# Mutating a nanobody against a nucleotidyltransferase domain-containing protein

Target, a nucleotidyltransferase domain-containing protein from a Candidatus Pacearchaeota archaeon: MSKKIPNIEKILDFKEFLDDIVLVTGSYANNKQTSKSDIDLVIITKEDPFKKQKLIDNLTSLFLPKFHPIVISYKDFIEMLLDTKENYGKEIFKNRLLFRNSRRYYELIKEAVKNGFRG

Starting nanobody, numbered sequentially along the chain: QVQLVESGGGSVQAGGSLRLSCAASGSTSSIYIVGWFRQAPGKEREGVAALLIEQGLKYYADSVKGRFTVSLDNAKNTVYLQMNSLKPEDTALYYCAALLDRDRRGLGPEHMEYWGQGTQVTVSA

Predicted structure:
């Protein structure tokens, strides 16, 4: 049985995120969540991440369990993977549960690998 | 519990550069978001840039993307806004602000808990 993330379908149903990569990281992605755990939602977009961050904050503001949504541009995600230091993009790479546009996610990984990403 | 002090403002001709500093003191390890905001006379305060501390993510308004860069010096508890290729439209009072409470999600000014007093940036044609 696939893992259900509370209220994820409400996010997936919004047209504003249809072209975006939607994934979860953190405790819900590795089955270590508790009743107090927040849902670490990640949206990776080719659009303006600043505007989309405001949108997802409003959409999820009343959800329980609480969401901690983070919107990342394609460029920023690739830059995080290519950075020599540990960062959130590398955390996502190591621990994720994909809900939308998984093909596009792996295309970004391929692009990062072409530019030196080794994991 | 957090105090923020901006510095580095001033007057510059169009095309010039300035670096603003936001020095934080107090419970600085608890800061979740640092934002830069600006307010021109007769206009509403608007977000310019934001830094999500834990994630290391940087966000920029369209009007400044490619010209402004936010950065953090952890050792000094200071966030910088490097402003290049300044335009007269960038003239404003610039503020830094902090959000500590992760449950008050958002990058807008209405979500920020602590504010600096601001530093003036004036860009002449």
């Amino acid at each position: 049985m696939s893992k259900k993330i509370p209220n994820i379908e409400k996010i997936l149903d919004f047209k504003e995120f249809l072209d975006d990569i939607v994934l979860v990281t953190g405790s819900y992605a590795n089955n270590k969540q508790t009743s107090k755990s927040d849902i670490d939602l990640v949206i990776i977009t080719k659009e303006d991440p600043f505007k989309k961050q405001k949108l997802i904050d409003n959409l999820t503001s009343l959800f329980l369990p609480k969401f901690h949504p983070i919107v990342i541009s394609y460029k920023d995600f690739i830059e995080m993977l290519l950075d020599t230091k540990e960062n959130y993009g590398k955390e996502i790479f190591k621990n994720r549960l994909l809900f939308r546009n998984s093909r596009r996610y792996y295309e970004l990984i391929k692009e990062a690998v072409k530019n030196g990403f080794r994991g | 519990q957090v105090q923020l002090v901006e510095s580095g403002g001033g007057s510059v001709q169009a095309g010039g550069s300035l670096r603003l500093s936001c020095a934080a003191s107090g419970s600085t390890s608890s800061i979740y978001i640092v934002g830069w905001f600006r307010q021109a006379p007769g206009k509403e305060r608007e977000g310019v840039a934001a830094l999500l501390i834990e994630q290391g993510l940087k966000y920029y308004a369209d009007s400044v993307k490619g010209r402004f860069t936010v950065s953090l010096d952890n050792a000094k508890n200071t966030v910088y806004l490097q402003m290049n290729s300044l335009k007269p439209e960038d003239t404003a009072l610039y503020y830094c602000a902090a959000l500590l409470d992760r449950d008050r999600r958002g990058l807008g000014p209405e979500h920020m808990e602590y504010w600096g007093q601001g530093t003036q940036v004036t860009v002449s044609a």

Every structure here is a computed model, and every effect on binding is a prediction rather than a measurement.

## L57M/G106P/L107I

The L57M/G106P/L107I variant's predicted affinity for the target decreased. In the starting binder, L57 in CDR2 rested against the target's I72 and M80. In CDR3, the backbone of G106 hydrogen-bonded to target D57, and L107 lay against target F50 and Q53.

The variant could not be placed reliably on the target, so its contacts were unknown. Proline lacks a backbone NH and may have broken the bond to D57, but any of the three mutations could have been responsible.

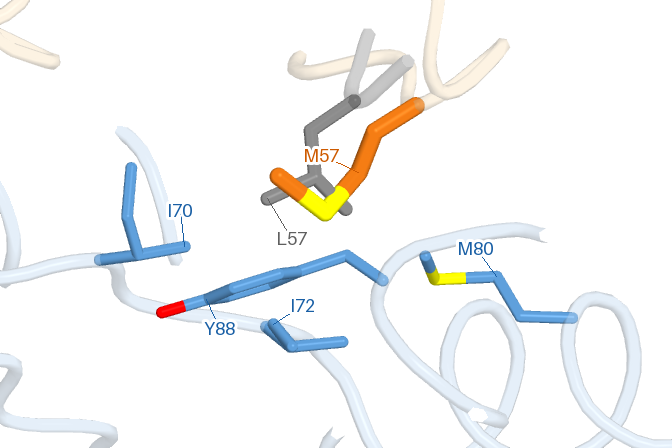
L57M near target I70, I72, M80 and Y88, with the old side chain gray, the new one orange and the target's residues blue. Throughout, dashed lines are the polar contacts of just the one model drawn; some don't hold up in repeat predictions, and the text doesn't count them.

## R102Y/D103E/R105L

Were the binder to take on R102Y/D103E/R105L, the predicted result would be a large loss of binding. Among these CDR3 residues, R102 had only grazed target H68, while D103 touched target K66 and sat near the like-charged D38. R105 had hydrogen-bonded to the backbone of target T60 and F67 and leaned on H68 and P69.

No dependable pose emerged. Leucine cannot make arginine's side-chain hydrogen bonds, and glutamate keeps the negative charge, though this design could not apportion the blame.

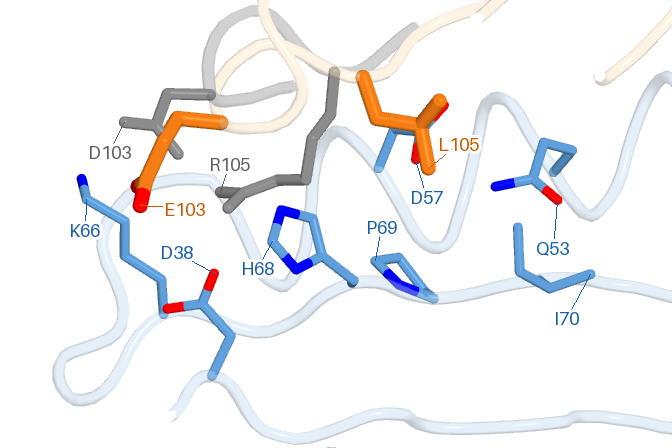
R105L and D103E, laid onto the earlier design's pose, with target D38, K66, H68 and P69.

## R105V

Once R105V was introduced, the nanobody became a weaker binder in the prediction. Its position on the target was uncertain, but this time the CDR3 arginine had changed alone. Short, nonpolar valine offers nothing to the backbone of target T60 and F67, and probably could not reach across H68 and P69 as arginine had.

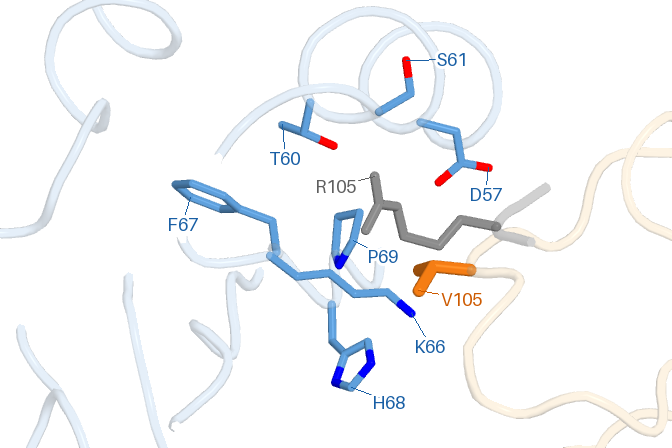
R105V beside target T60, F67, H68 and P69.

## R102H

R102H in CDR3 was predicted to disfavor binding to the target. The arginine had made only glancing contact with target H68, and the histidine variant gave no trustworthy pose, so the contacts did not explain the loss. Arginine's positive charge or its influence on loop shape may have mattered.

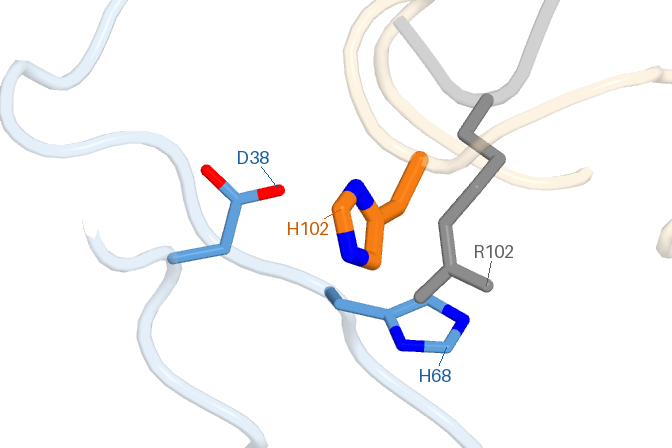
R102H with target D38 and H68.

## Q55H/L57I/R105S

With Q55H/L57I/R105S on the binder, predicted affinity decreased relative to the running best, still the starting design. Q55 in CDR2 had nestled against target I70 and Y88, next to the contact between binder L57 and target I72 and M80.

The complex could not be modeled with confidence. Serine is polar but probably too short to replace the hydrogen bonds of R105, although the two CDR2 mutations may also have contributed.

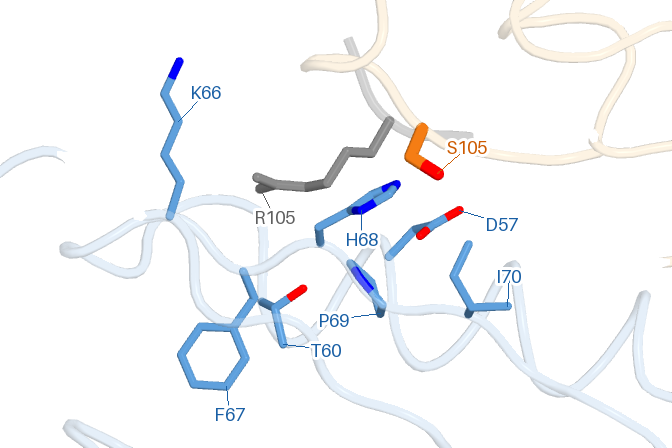
R105S near target T60, F67, H68 and P69.

## Y32V

The Y32V variant's computed affinity for the target fell. Y32 in CDR1 had just brushed target I70, and no clear binding mode was found with valine. So faint a contact explained little; the aromatic ring might have helped support the neighboring loops.

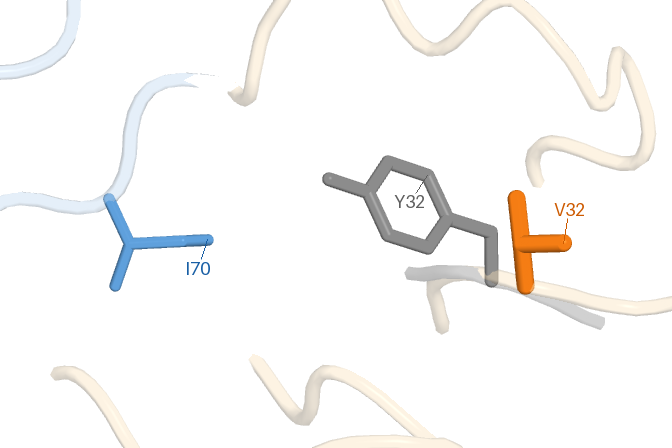
Y32V next to target I70.

## L107I

If the binder took on L107I alone, the expected result would be a loss of binding. This CDR3 leucine had lain against F50 and Q53 on a target helix, and the variant's pose was unresolved. Isoleucine is similarly hydrophobic but branches closer to the backbone, which suggested that shape mattered here.

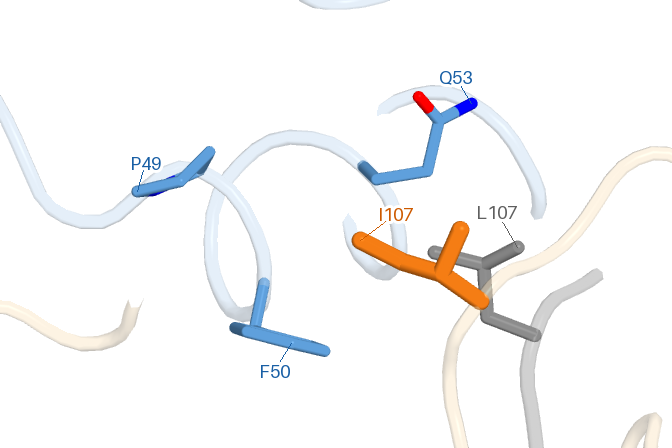
L107I with target P49, F50 and Q53.

## G106L

With G106L in place, the nanobody was predicted to bind more weakly. The CDR3 glycine had made a backbone hydrogen bond to target D57, and the variant had no convincing placement. One possible reason was that leucine put a purely hydrophobic side chain beside an acidic group that prefers water or a polar partner.

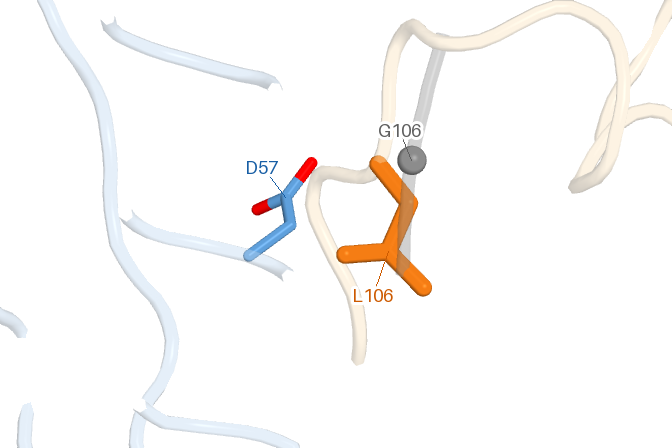
G106L beside target D57.

## L52F/R102G/R105Y

L52F/R102G/R105Y strongly disfavored binding in the prediction. L52 in CDR2 had skimmed target I70, while R102 and R105 both met target H68, with R105 also bonding to the target backbone.

Again the model could not settle on a pose. Removing both arginines cost CDR3 positive charge and long hydrogen-bond donors, a plausible cause that could not be separated from the added bulk at position 52.

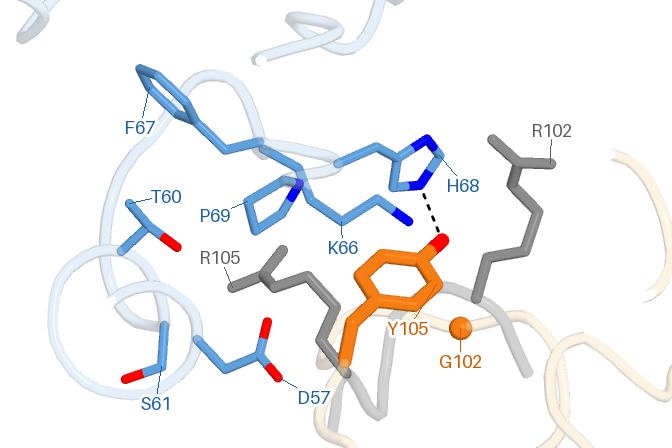
R105Y and R102G near target T60, F67, H68 and P69.

## R102T

With R102T on the binder, computed affinity dropped far below that of the running best. No reliable pose was available, and the arginine's light touch on target H68 could not account for so large an effect. Both histidine and threonine had now fared worse, suggesting that this position needed length or charge for reasons the contacts did not reveal.

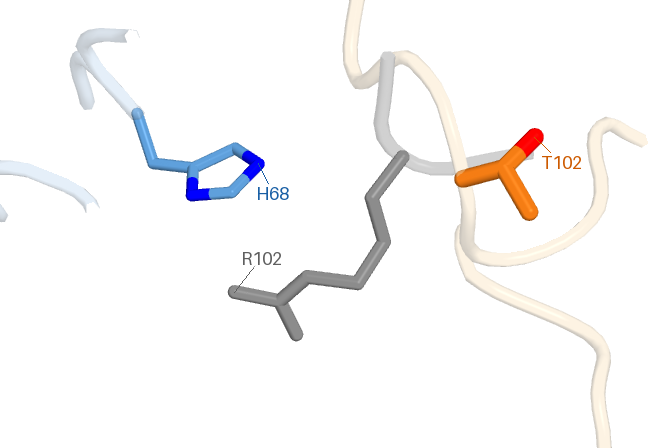
R102T, laid onto the earlier design's pose, with target H68.

## Q55Y

The Q55Y variant's predicted affinity for the target increased, making it the running best. Tyrosine kept glutamine's contacts with target I70 and Y88 and also reached H68. Its broad ring probably suited these aliphatic and aromatic neighbors better than a polar amide did.

Elsewhere, binder L57, Y59 and A61 gained contacts with target D76, P49 and F50, respectively. Binder D103 lost touch with target K66, and R105 gave up its hydrogen bond to the backbone of target T60.

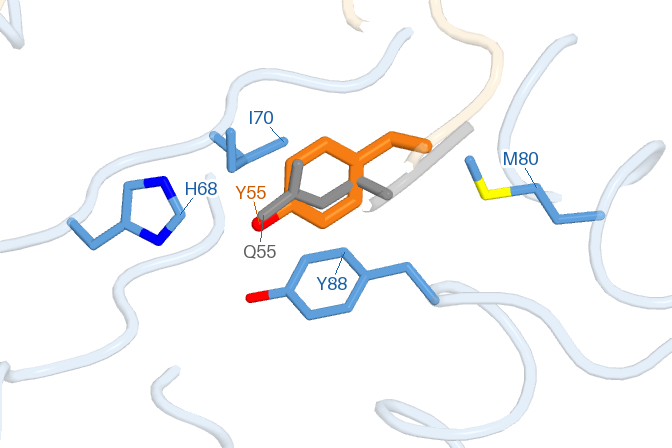
Q55Y among target H68, I70, M80 and Y88.

## Y59K/G106K/G108S

Adding Y59K/G106K/G108S to the Q55Y binder gave a predicted improvement in binding, and all three mutations were carried forward. In CDR2, K59 preserved tyrosine's contacts with target P49 and F50 and its hydrogen bonds to Q53 and the V71 backbone, though it no longer lay against Q53. Lysine can serve both roles, having a hydrocarbon stem and a hydrogen-bonding tip.

In CDR3, K106 settled against target D57, which glycine had only grazed in the Q55Y design. A positive side chain plausibly suited that acid better than leucine had. S108 lightly touched target K54 and D57, where glycine had made no lasting contact.

The pose also shifted. Binder A50 met target F50, the backbone of Y55 hydrogen-bonded to that of target Y88, and the backbone of Y60 bonded to target D76. Binder Y32 and Y55 lost their interactions with target H68, and L57 left D76. No single mutation could be credited with the gain.

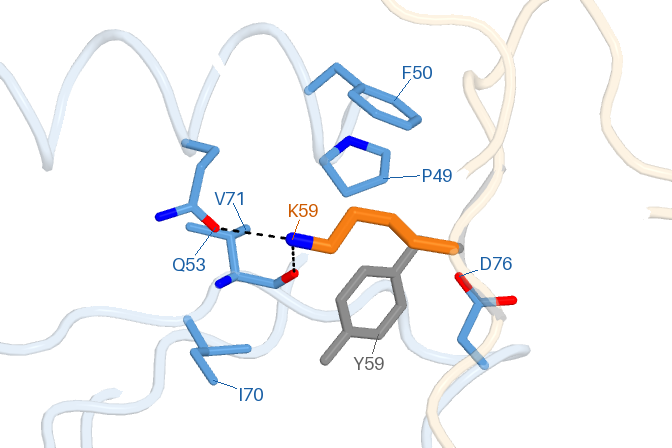
Y59K, with the old binder laid onto the new pose, near target P49, F50, Q53 and V71.

## L52W/K59V/L107A

Once L52W/K59V/L107A was introduced, the nanobody became a much weaker binder in the prediction. W52 pressed more fully against target I70 than leucine had. V59 kept target P49 and F50 and added I72, but lost the hydrogen bonds to Q53 and V71. A107 retained target Q53 but no longer reached F50.

Binder L57 gained a contact with target I70, and S108 and E110 with target K54. Meanwhile, binder D62 lost its backbone hydrogen bond to target D48, and R105 lost a salt bridge to target D40 and a hydrogen bond to H68. The added packing apparently could not repay the lost polar bonds and F50 contact, though the mutations' individual effects were unknown.

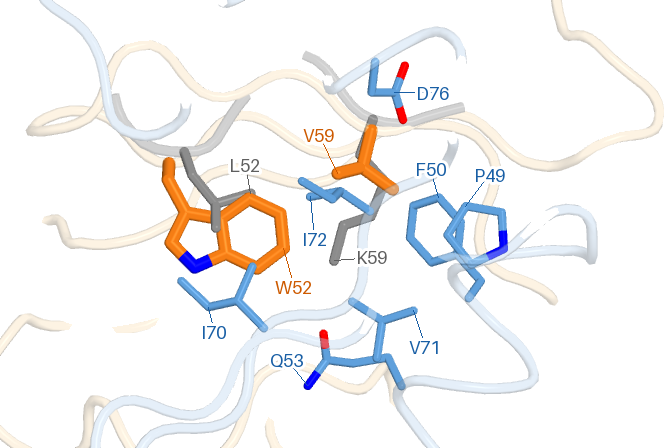
K59V and L52W with target P49, F50, Q53, I70, V71 and I72.

## K58R

K58R in CDR2 was predicted to favor binding to the target, and it joined the running best. Lysine had been in marginal contact with target D76, and arginine skimmed both D76 and D83. Its longer reach and more widely spread charge may have suited this acidic pair. Those contacts were faint, however, and binder R105 lost its hydrogen bond to target H68, so the explanation remained tentative.

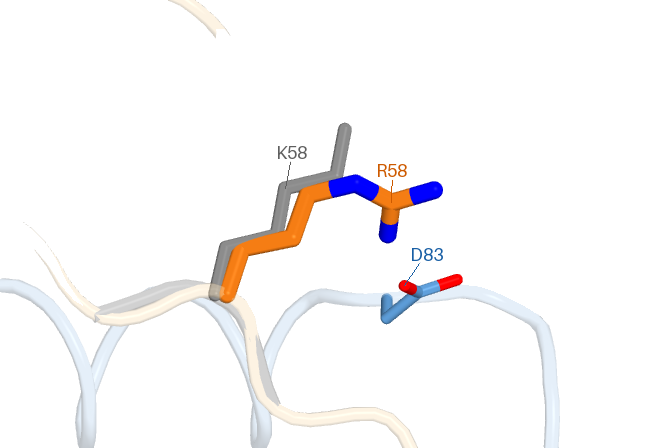
K58R near target D83.

## L57I

With L57I on the binder, predicted affinity decreased sharply relative to the running best. Leucine had lain against target I72 and M80. Isoleucine kept M80 and picked up I70 and Y88, but let go of I72. Moving the branch point apparently redirected this CDR2 side chain, and its new neighbors did not make up for the original fit.

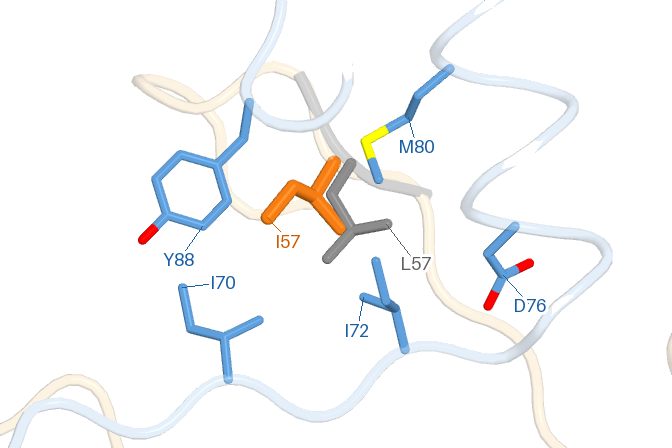
L57I among target I70, I72, M80 and Y88.

## The final design

The best design overall carried Q55Y/K58R/Y59K/G106K/G108S. It was predicted to bind far better than the starting nanobody, and its interface was modeled with confidence.

Final sequence: QVQLVESGGGSVQAGGSLRLSCAASGSTSSIYIVGWFRQAPGKEREGVAALLIEYGLRKYADSVKGRFTVSLDNAKNTVYLQMNSLKPEDTALYYCAALLDRDRRKLSPEHMEYWGQGTQVTVSA

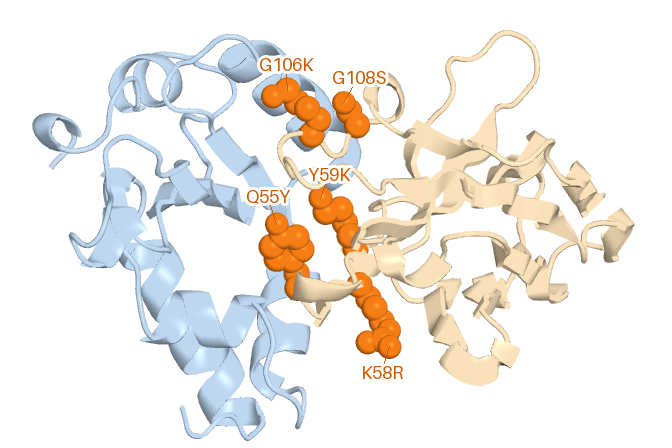
The whole final complex, with the target pale blue, the binder pale orange and the side chains that differ from the start as orange spheres.

## What this target wants from a binder

The predictions favored a CDR2 fitted closely to the target's hydrophobic surface: tyrosine at binder position 55 against I70 and Y88, and leucine at 57 against I72 and M80. Position 59 suited a long side chain able to cover target P49 and F50 while hydrogen-bonding to Q53 and the V71 backbone. Arginine was preferred to lysine at 58, near target D76 and D83.

In CDR3, the predictions favored keeping R102, R105 and L107, with R105 against target H68 and L107 against Q53. K106 and S108, which arrived together with K59, supplied polar partners for target D57. The framework contributed too in the final model, with binder E44 forming a salt bridge to target K54, and Y60, D62 and K65 hydrogen-bonding to target D76, D48 and S73.

The predictions argued against replacing the arginines at 102 or 105, shrinking Y32 to valine, or putting leucine at 106. They also disfavored isoleucine at 57 and 107, where even an isomer of leucine was expected to weaken binding.